A surface that mixes charged side chains, hydrophobic patches and bare stretches of backbone is an awkward thing to bind. A partner must cover the greasy parts closely, yet give every polar group it buries something in return for the water it displaces. Ribosome-binding factor A, here from unclassified Candidatus Aminicenantes, poses this problem to a nanobody of 120 residues.

The target, possibly one domain of the full protein, has this sequence: MESGRRPKRVANLIKEALGPILVREFQGGGSGLITVTRVEMTADLQTARVYLSFFGGVPEQEVFELIEQRTGYLRKCIASEVKLKYNPHLIFVRDPAPEYERRLDRLMEHLKDEDK

The starting nanobody is: QVQLQESGGGLVQPGGSLRLSCAASGSISSINYMGWYRQTPGNQRELVATIGRSGSAYYADSLKGRFTISRENAENTVYLQMNSLKPEDTAIYYCKYRAFYKDGPSEEYWGQGTQVTVSS

This is the structural model for those sequences.
Amino acid sequence: MESGRRPKRVANLIKEALGPILVREFQGGGSGLITVTRVEMTADLQTARVYLSFFGGVPEQEVFELIEQRTGYLRKCIASEVKLKYNPHLIFVRDPAPEYERRLDRLMEHLKDEDK
Amino acid sequence: QVQLQESGGGLVQPGGSLRLSCAASGSISSINYMGWYRQTPGNQRELVATIGRSGSAYYADSLKGRFTISRENAENTVYLQMNSLKPEDTAIYYCKYRAFYKDGPSEEYWGQGTQVTVSS
């Protein structure tokens, strides 16, 4: 058994693949920005807990529910784009990441790019 | 396949109002969003507003308070009420329908566009 490095390696592979998948499948005229902030794997590598944060677009609650309704499809996308020994089930969780930092970044962008 | 029929555009004086409609027909998904986008010459198409079947709506920040999106699910029709119109609102307005499926890729459909012109 690896010293916890294999779940971390698989988690990183899933995080790297899922980011572009979510942009492709949900971004497009009003879905806003969806970010995978981290992924946690179970020790048996059969389940991935995926933490999401949201920036703009369709209301966060509805978009999150839509992602949850499409977990089966997203799992298939990962399987087709990343070769894993086990194709894990996905559990999505809203990430209560530092709201201050996200809010500050949005404010700074508005001050620089505001059209009026 | 989904077809979109837009209506309600036209010429209006500054300060006036218009109401756009867009009806979706065909193979209507159980999970969908409808919305409005607009485009001026030389610029990218930009979001105006979008609304889900629950009625939850999102508006571009610059348009908050002047425009109201609503939808009638029984007829799969979305409306955009545009009040206090300004010359900078002059654009082609496009209806967008976005369908989501549990086990397949999402689909999107665009209307042909309807011209809104705000000038004296």

Residues are numbered sequentially along each chain, without an antibody numbering scheme, and every swap is made in the nanobody. All structures and changes in binding described here come from computation, and none has been measured. The starting design cannot be placed reliably on the target, so its residues have no assignable contacts.

The first variant combines Y58M in CDR2 with P105L in CDR3, where neither original residue has a known partner. It is expected to reduce affinity relative to the start. No dependable complex emerges, and the loss cannot be divided between removing an aromatic ring and releasing a backbone constraint.

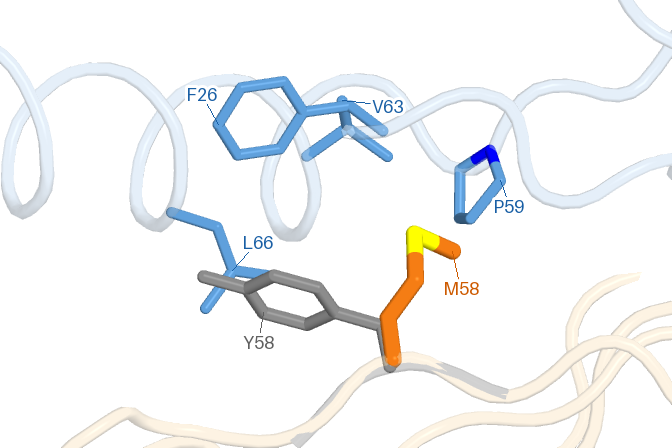
Y58M on superimposed designs, near target F26, P59, V63 and L66, with the old side chain gray, the new one orange and target residues blue. These views use one predicted model apiece and draw its polar contacts as dashes; the text follows the consensus of the predictions, so the two can differ.

Next, Y33N in CDR1 is paired with R98K in CDR3, again at positions without defined contacts. Affinity is expected to fall below that of the starting design. The first swap puts a small amide in place of a ring and the second keeps a positive charge, but the binding mode remains too uncertain to explain the result.

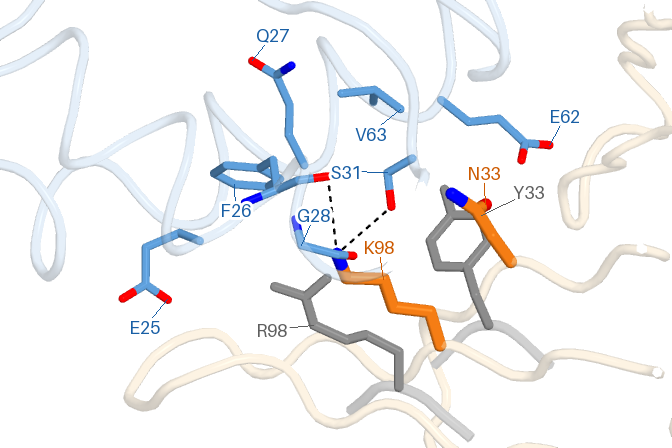
Y33N and R98K, with target E25, F26, Q27, E62 and V63.

Y58I, made alone, exchanges the unplaced CDR2 tyrosine for a branched aliphatic residue. This is expected to reduce affinity. The nanobody still finds no settled position, so the result suggests a preference for tyrosine over isoleucine without revealing its structural basis.

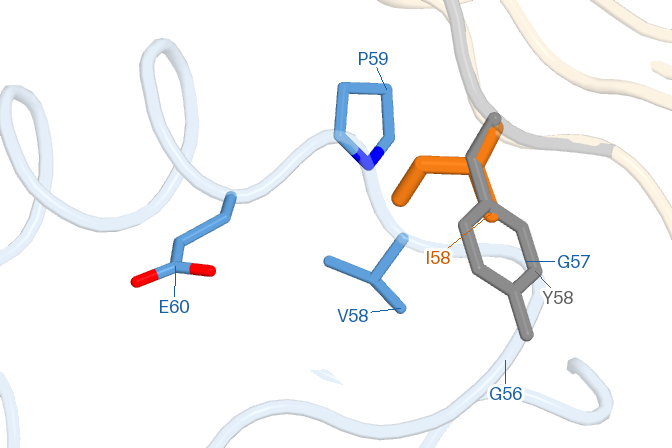
Y58I on superimposed designs, beside target G56, G57, V58 and P59.

P105T replaces the CDR3 proline, whose partners are likewise unknown, with a small hydroxyl-bearing residue. The expected effect is lower affinity than the start. With no trustworthy complex to inspect, one can only suppose that the loop benefits from the rigidity of proline.

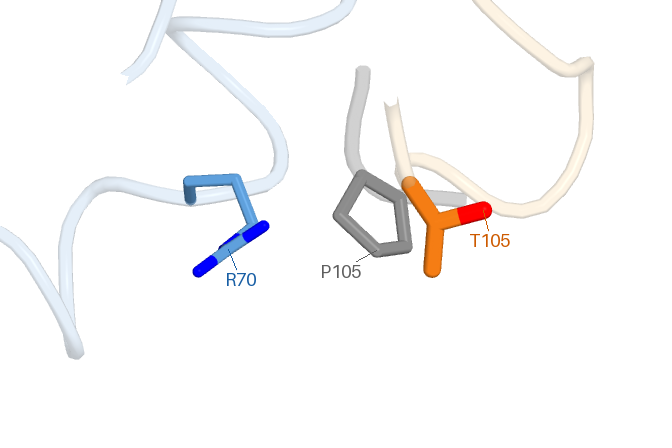
P105T on superimposed designs, with target R70.

P105Y puts a large aromatic side chain at the same unplaced position. It too is expected to reduce affinity, and the docking stays unresolved. That such different replacements both lose suggests a property peculiar to proline, perhaps the ring that restricts its backbone.

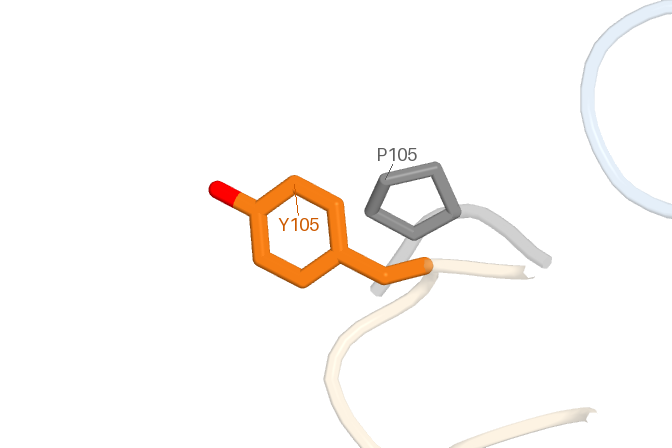
P105Y on superimposed designs, with no target residue near enough to draw.

S56Y adds an aromatic ring to CDR2 while F100L removes one from CDR3, and neither old residue has an established contact. Together they are expected to weaken binding, leaving the starting design in place. No credible arrangement of the chains appears, so neither swap can be singled out.

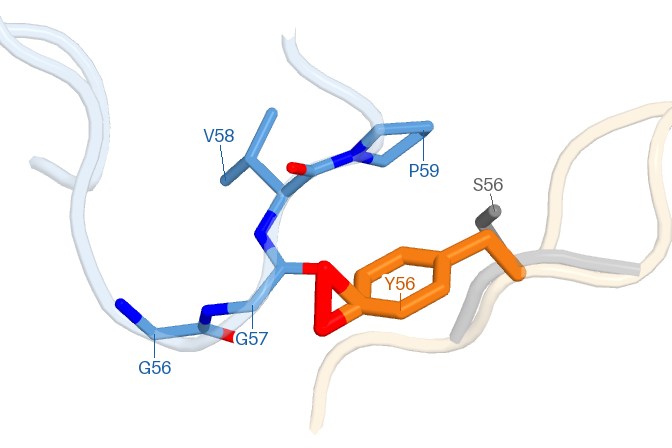
S56Y on superimposed designs, next to target G56, G57, V58 and P59.

Y33R and F100V replace two unplaced aromatic residues with a long cation and a small hydrophobe. Reduced affinity is expected relative to the start. The complex is again poorly defined and offers no contacts from which to argue a cause.

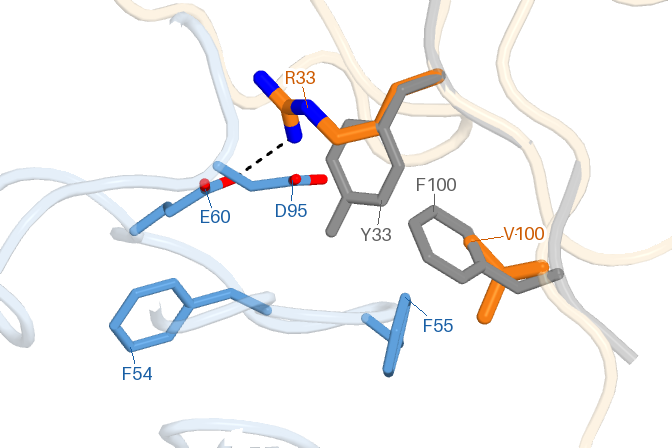
Y33R and F100V on superimposed designs, with target F54, F55, E60 and D95.

Y33L changes only the CDR1 tyrosine, still without a known partner, to leucine. This swap is expected to enhance affinity greatly, and the variant becomes the best design so far. The nanobody now takes up a well-defined position, with L33 resting against target P59 and V63. Both are apolar, and a compact hydrophobic side chain probably fits them better than the longer, hydroxyl-tipped tyrosine. The same reasoning would disfavor asparagine and arginine, although those were tried only alongside other swaps.

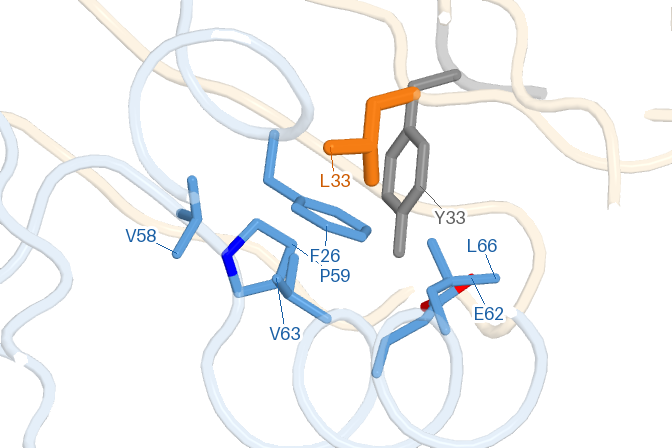
Y33L among target F26, V58, P59, V63 and L66.

On this new background, G55S adds a side chain to a CDR2 glycine that only grazes target E62. A large reduction in affinity is expected, and the glycine stays. The serine makes no more of E62, but the whole nanobody shifts: its L47 leaves target G57, its K96 loses a hydrogen bond to the target Q27 backbone, and its R98 comes away from target F26. Such distant losses suggest that the loop needs a backbone conformation that glycine adopts more easily.

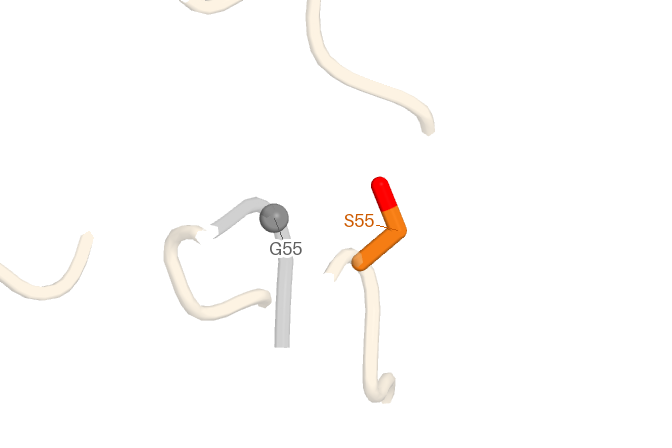
G55S, with no target residue within drawing range.

L33N and P105V alter the leucine that lies on target P59 and V63 and the proline that lies on target Y73. The pair is expected to reduce affinity sharply against the best design so far. The defined binding mode disappears. An amide is a poor match for an apolar patch, and valine lacks the proline ring, so either swap could be responsible.

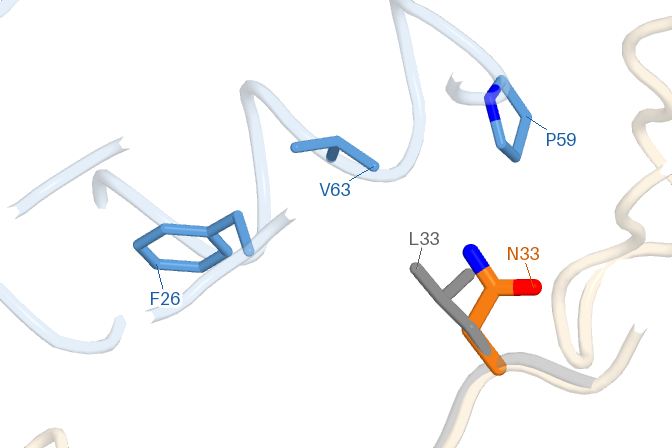
L33N on superimposed designs, with target F26, P59 and V63.

I31L rearranges the branching of a CDR1 side chain that touches target L66. It is expected to enhance affinity and is carried forward with Y33L. Leucine keeps the contact with L66 and also reaches target Q69. Because the two isomers are similarly hydrophobic, the gain probably reflects shape, with a branch farther from the backbone lying better along the target helix.

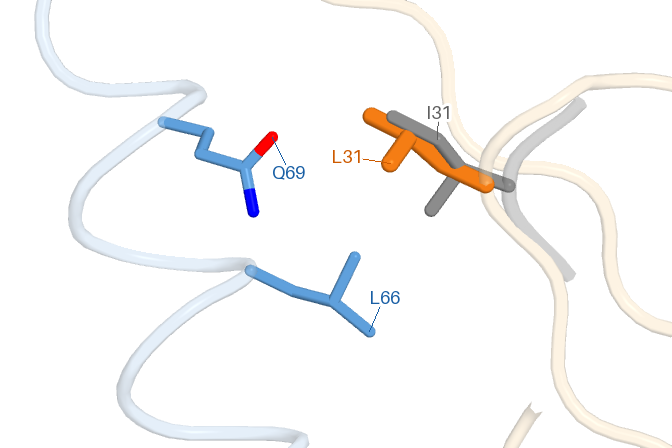
I31L beside target L66 and Q69.

G52R and K102F change two residues that make only glancing contact, the CDR2 glycine with target P59 and E62, and the CDR3 lysine with target Q69, R70 and Y73. Affinity is expected to drop steeply, so neither is kept. The nanobody can no longer be positioned with any certainty. Arginine may be too large for the space a glycine occupies, though the phenylalanine could also contribute.

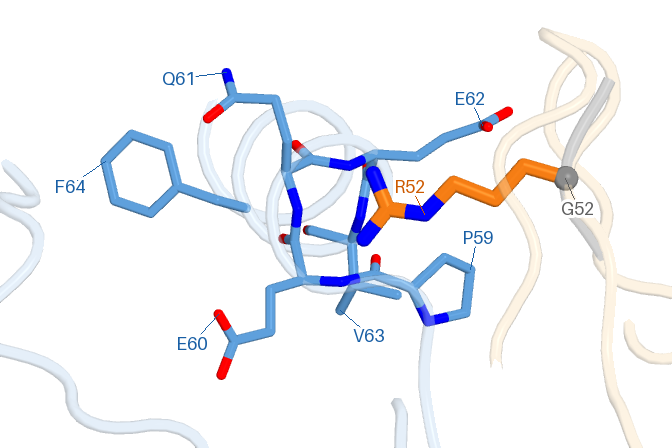
G52R on superimposed designs, with target P59, E60, Q61, E62 and V63.

S54N and Y58L both lie in CDR2, where the serine hydrogen-bonds to target E62 through its backbone and side chain, and the tyrosine covers target G56, G57 and V58. This variant is expected to reduce affinity relative to the best design so far. Asparagine preserves the bonds to E62 and adds packing, while leucine touches the same residues as the tyrosine. However, nanobody T50 trades its hydrogen bond to the target G57 backbone for contact with P59. A flat ring may suit this glycine-rich stretch better, which would agree with the earlier methionine and isoleucine results, but the swaps are not separated here.

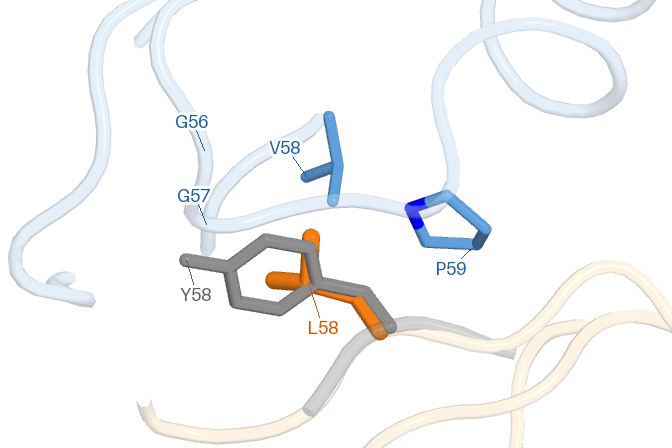
Y58L against target G56, G57, V58 and P59.

S54K changes the same E62-bonded serine, and F100I replaces a CDR3 phenylalanine in contact with target F26, L66 and R70. Enhanced affinity is expected, and both swaps join the best design so far. K54 keeps the backbone bond to E62, lies against that residue and forms a salt bridge with target E65, while I100 retains F26 and R70 but gives up L66. Elsewhere in the nanobody, L33 moves from target P59 to L66, S56 gains hydrogen bonds to E62, and R98 loses its bond to the target E25 backbone. A lysine beside two glutamates is a plausible source of the gain, although repacking around the isoleucine may matter as much.

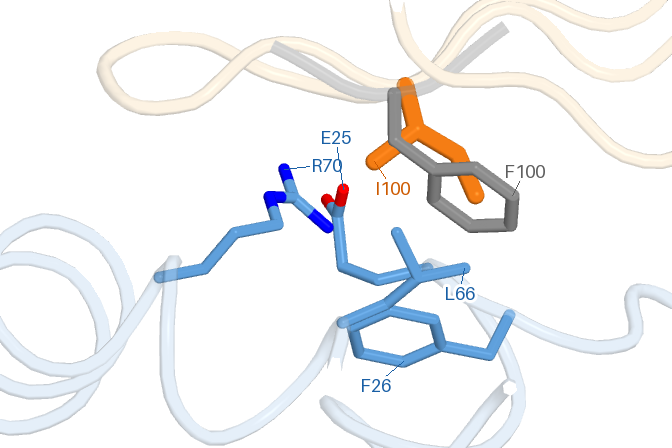
F100I with target E25, F26, L66 and R70.

E108V removes a CDR3 charge that merely brushes target Q27 and G28. Affinity is expected to stay about the same, and the swap is not adopted. Valine makes no lasting contact, while nanobody R98 recovers its bond to the target E25 backbone. Position 108 seems too peripheral for this change to matter.

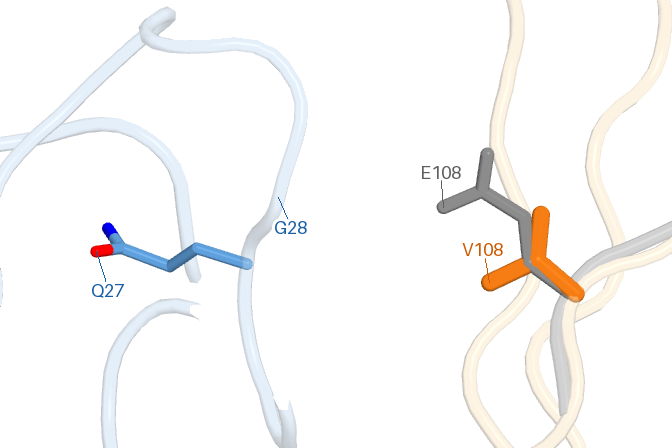
E108V near target Q27 and G28.

R98L replaces a CDR3 arginine that hydrogen-bonds to the backbone of target R24 and Q27 and lies along E25, F26 and Q27. It is expected to leave affinity essentially unchanged, so the arginine remains. Leucine keeps only the contact with F26. The lost hydrogen bonds may do little more than repay the cost of taking a charged group out of water, leaving hydrophobic contact as the useful part.

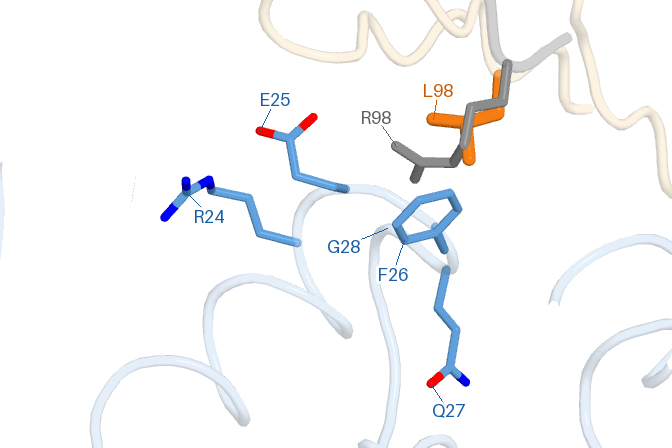
R98L with target R24, E25, F26, Q27 and G28.

R98W changes that arginine again, now together with S106Y, at a CDR3 serine hydrogen-bonded to target E25 and R70. The combination is expected to reduce affinity severely and is discarded. Tryptophan only skims target G28. Tyrosine keeps its backbone bond to E25 and reaches G28, but loses the serine's other hydrogen bonds. Nanobody K96 switches from the target Q27 backbone to that of G28, and I100 loses target F26. The two bulky rings probably displace CDR3 and uncover F26, though their separate effects are unknown.

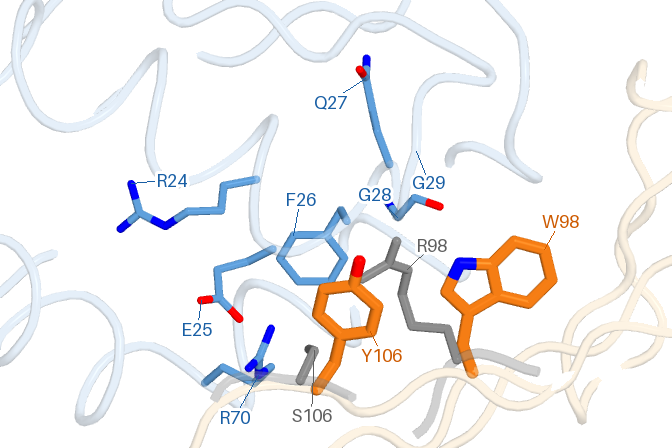
R98W and S106Y with target E25, F26, Q27, G28 and R70.

P105S substitutes serine for the proline that sits against target Y73. On its own, it is expected to cause a large loss of affinity, and the proline is retained. No reliable complex remains. Proline probably both shapes CDR3 and offers an apolar face to the tyrosine ring, consistent with the poorer showing of every variant that replaces it.

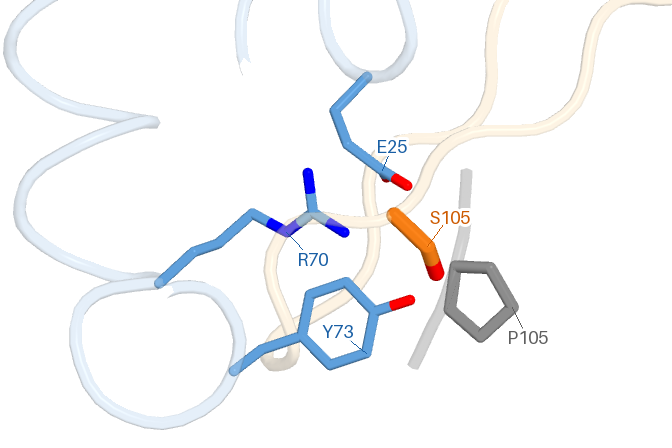
P105S on superimposed designs, with target E25, R70 and Y73.

The best design overall carries I31L, Y33L, S54K and F100I. It has a well-defined modelled interface and is expected to bind far more strongly than the start.

Its sequence is: QVQLQESGGGLVQPGGSLRLSCAASGSISSLNLMGWYRQTPGNQRELVATIGRKGSAYYADSLKGRFTISRENAENTVYLQMNSLKPEDTAIYYCKYRAIYKDGPSEEYWGQGTQVTVSS

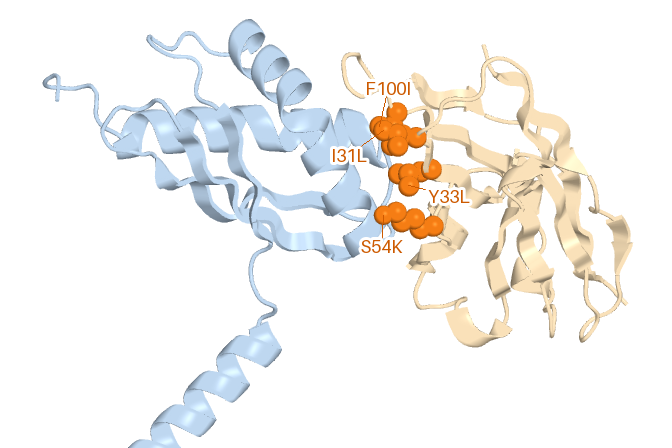
The final complex, with the target pale blue, the nanobody pale orange and the side chains that differ from the start as orange spheres.

For this target, the predictions favor moderately sized aliphatic side chains over the hydrophobic patch formed by its F26, V63 and L66. Leucine at nanobody position 33 has the strongest support, followed by leucine at 31. Isoleucine at 100 fits the pattern, though its benefit is inseparable from that of lysine at 54. Position 98 also covers F26, and accepts either arginine or leucine.

Around this patch, the predictions favor matched polar groups. CDR2 offers hydrogen bonds from R53, K54 and S56 to target E62, and a positive charge to E65. Nanobody Y58, L47 and T50 meet the target's stretch from G56 to P59, with tyrosine preferred at 58. In CDR3, K96 bonds to the target Q27 backbone, the backbones of Y101 and G104 engage target R70, the small S106 bonds to E25 and R70, and P105 rests on Y73.

The changes to avoid are replacing the proline at 105 or the glycine at 55 and, on the less certain evidence of paired swaps, putting a polar residue at 33, a bulky one at 52 alongside an aromatic at 102, or large rings at 98 and 106. Preserving the shape of the loops appears to count for more in these predictions than keeping every hydrogen bond.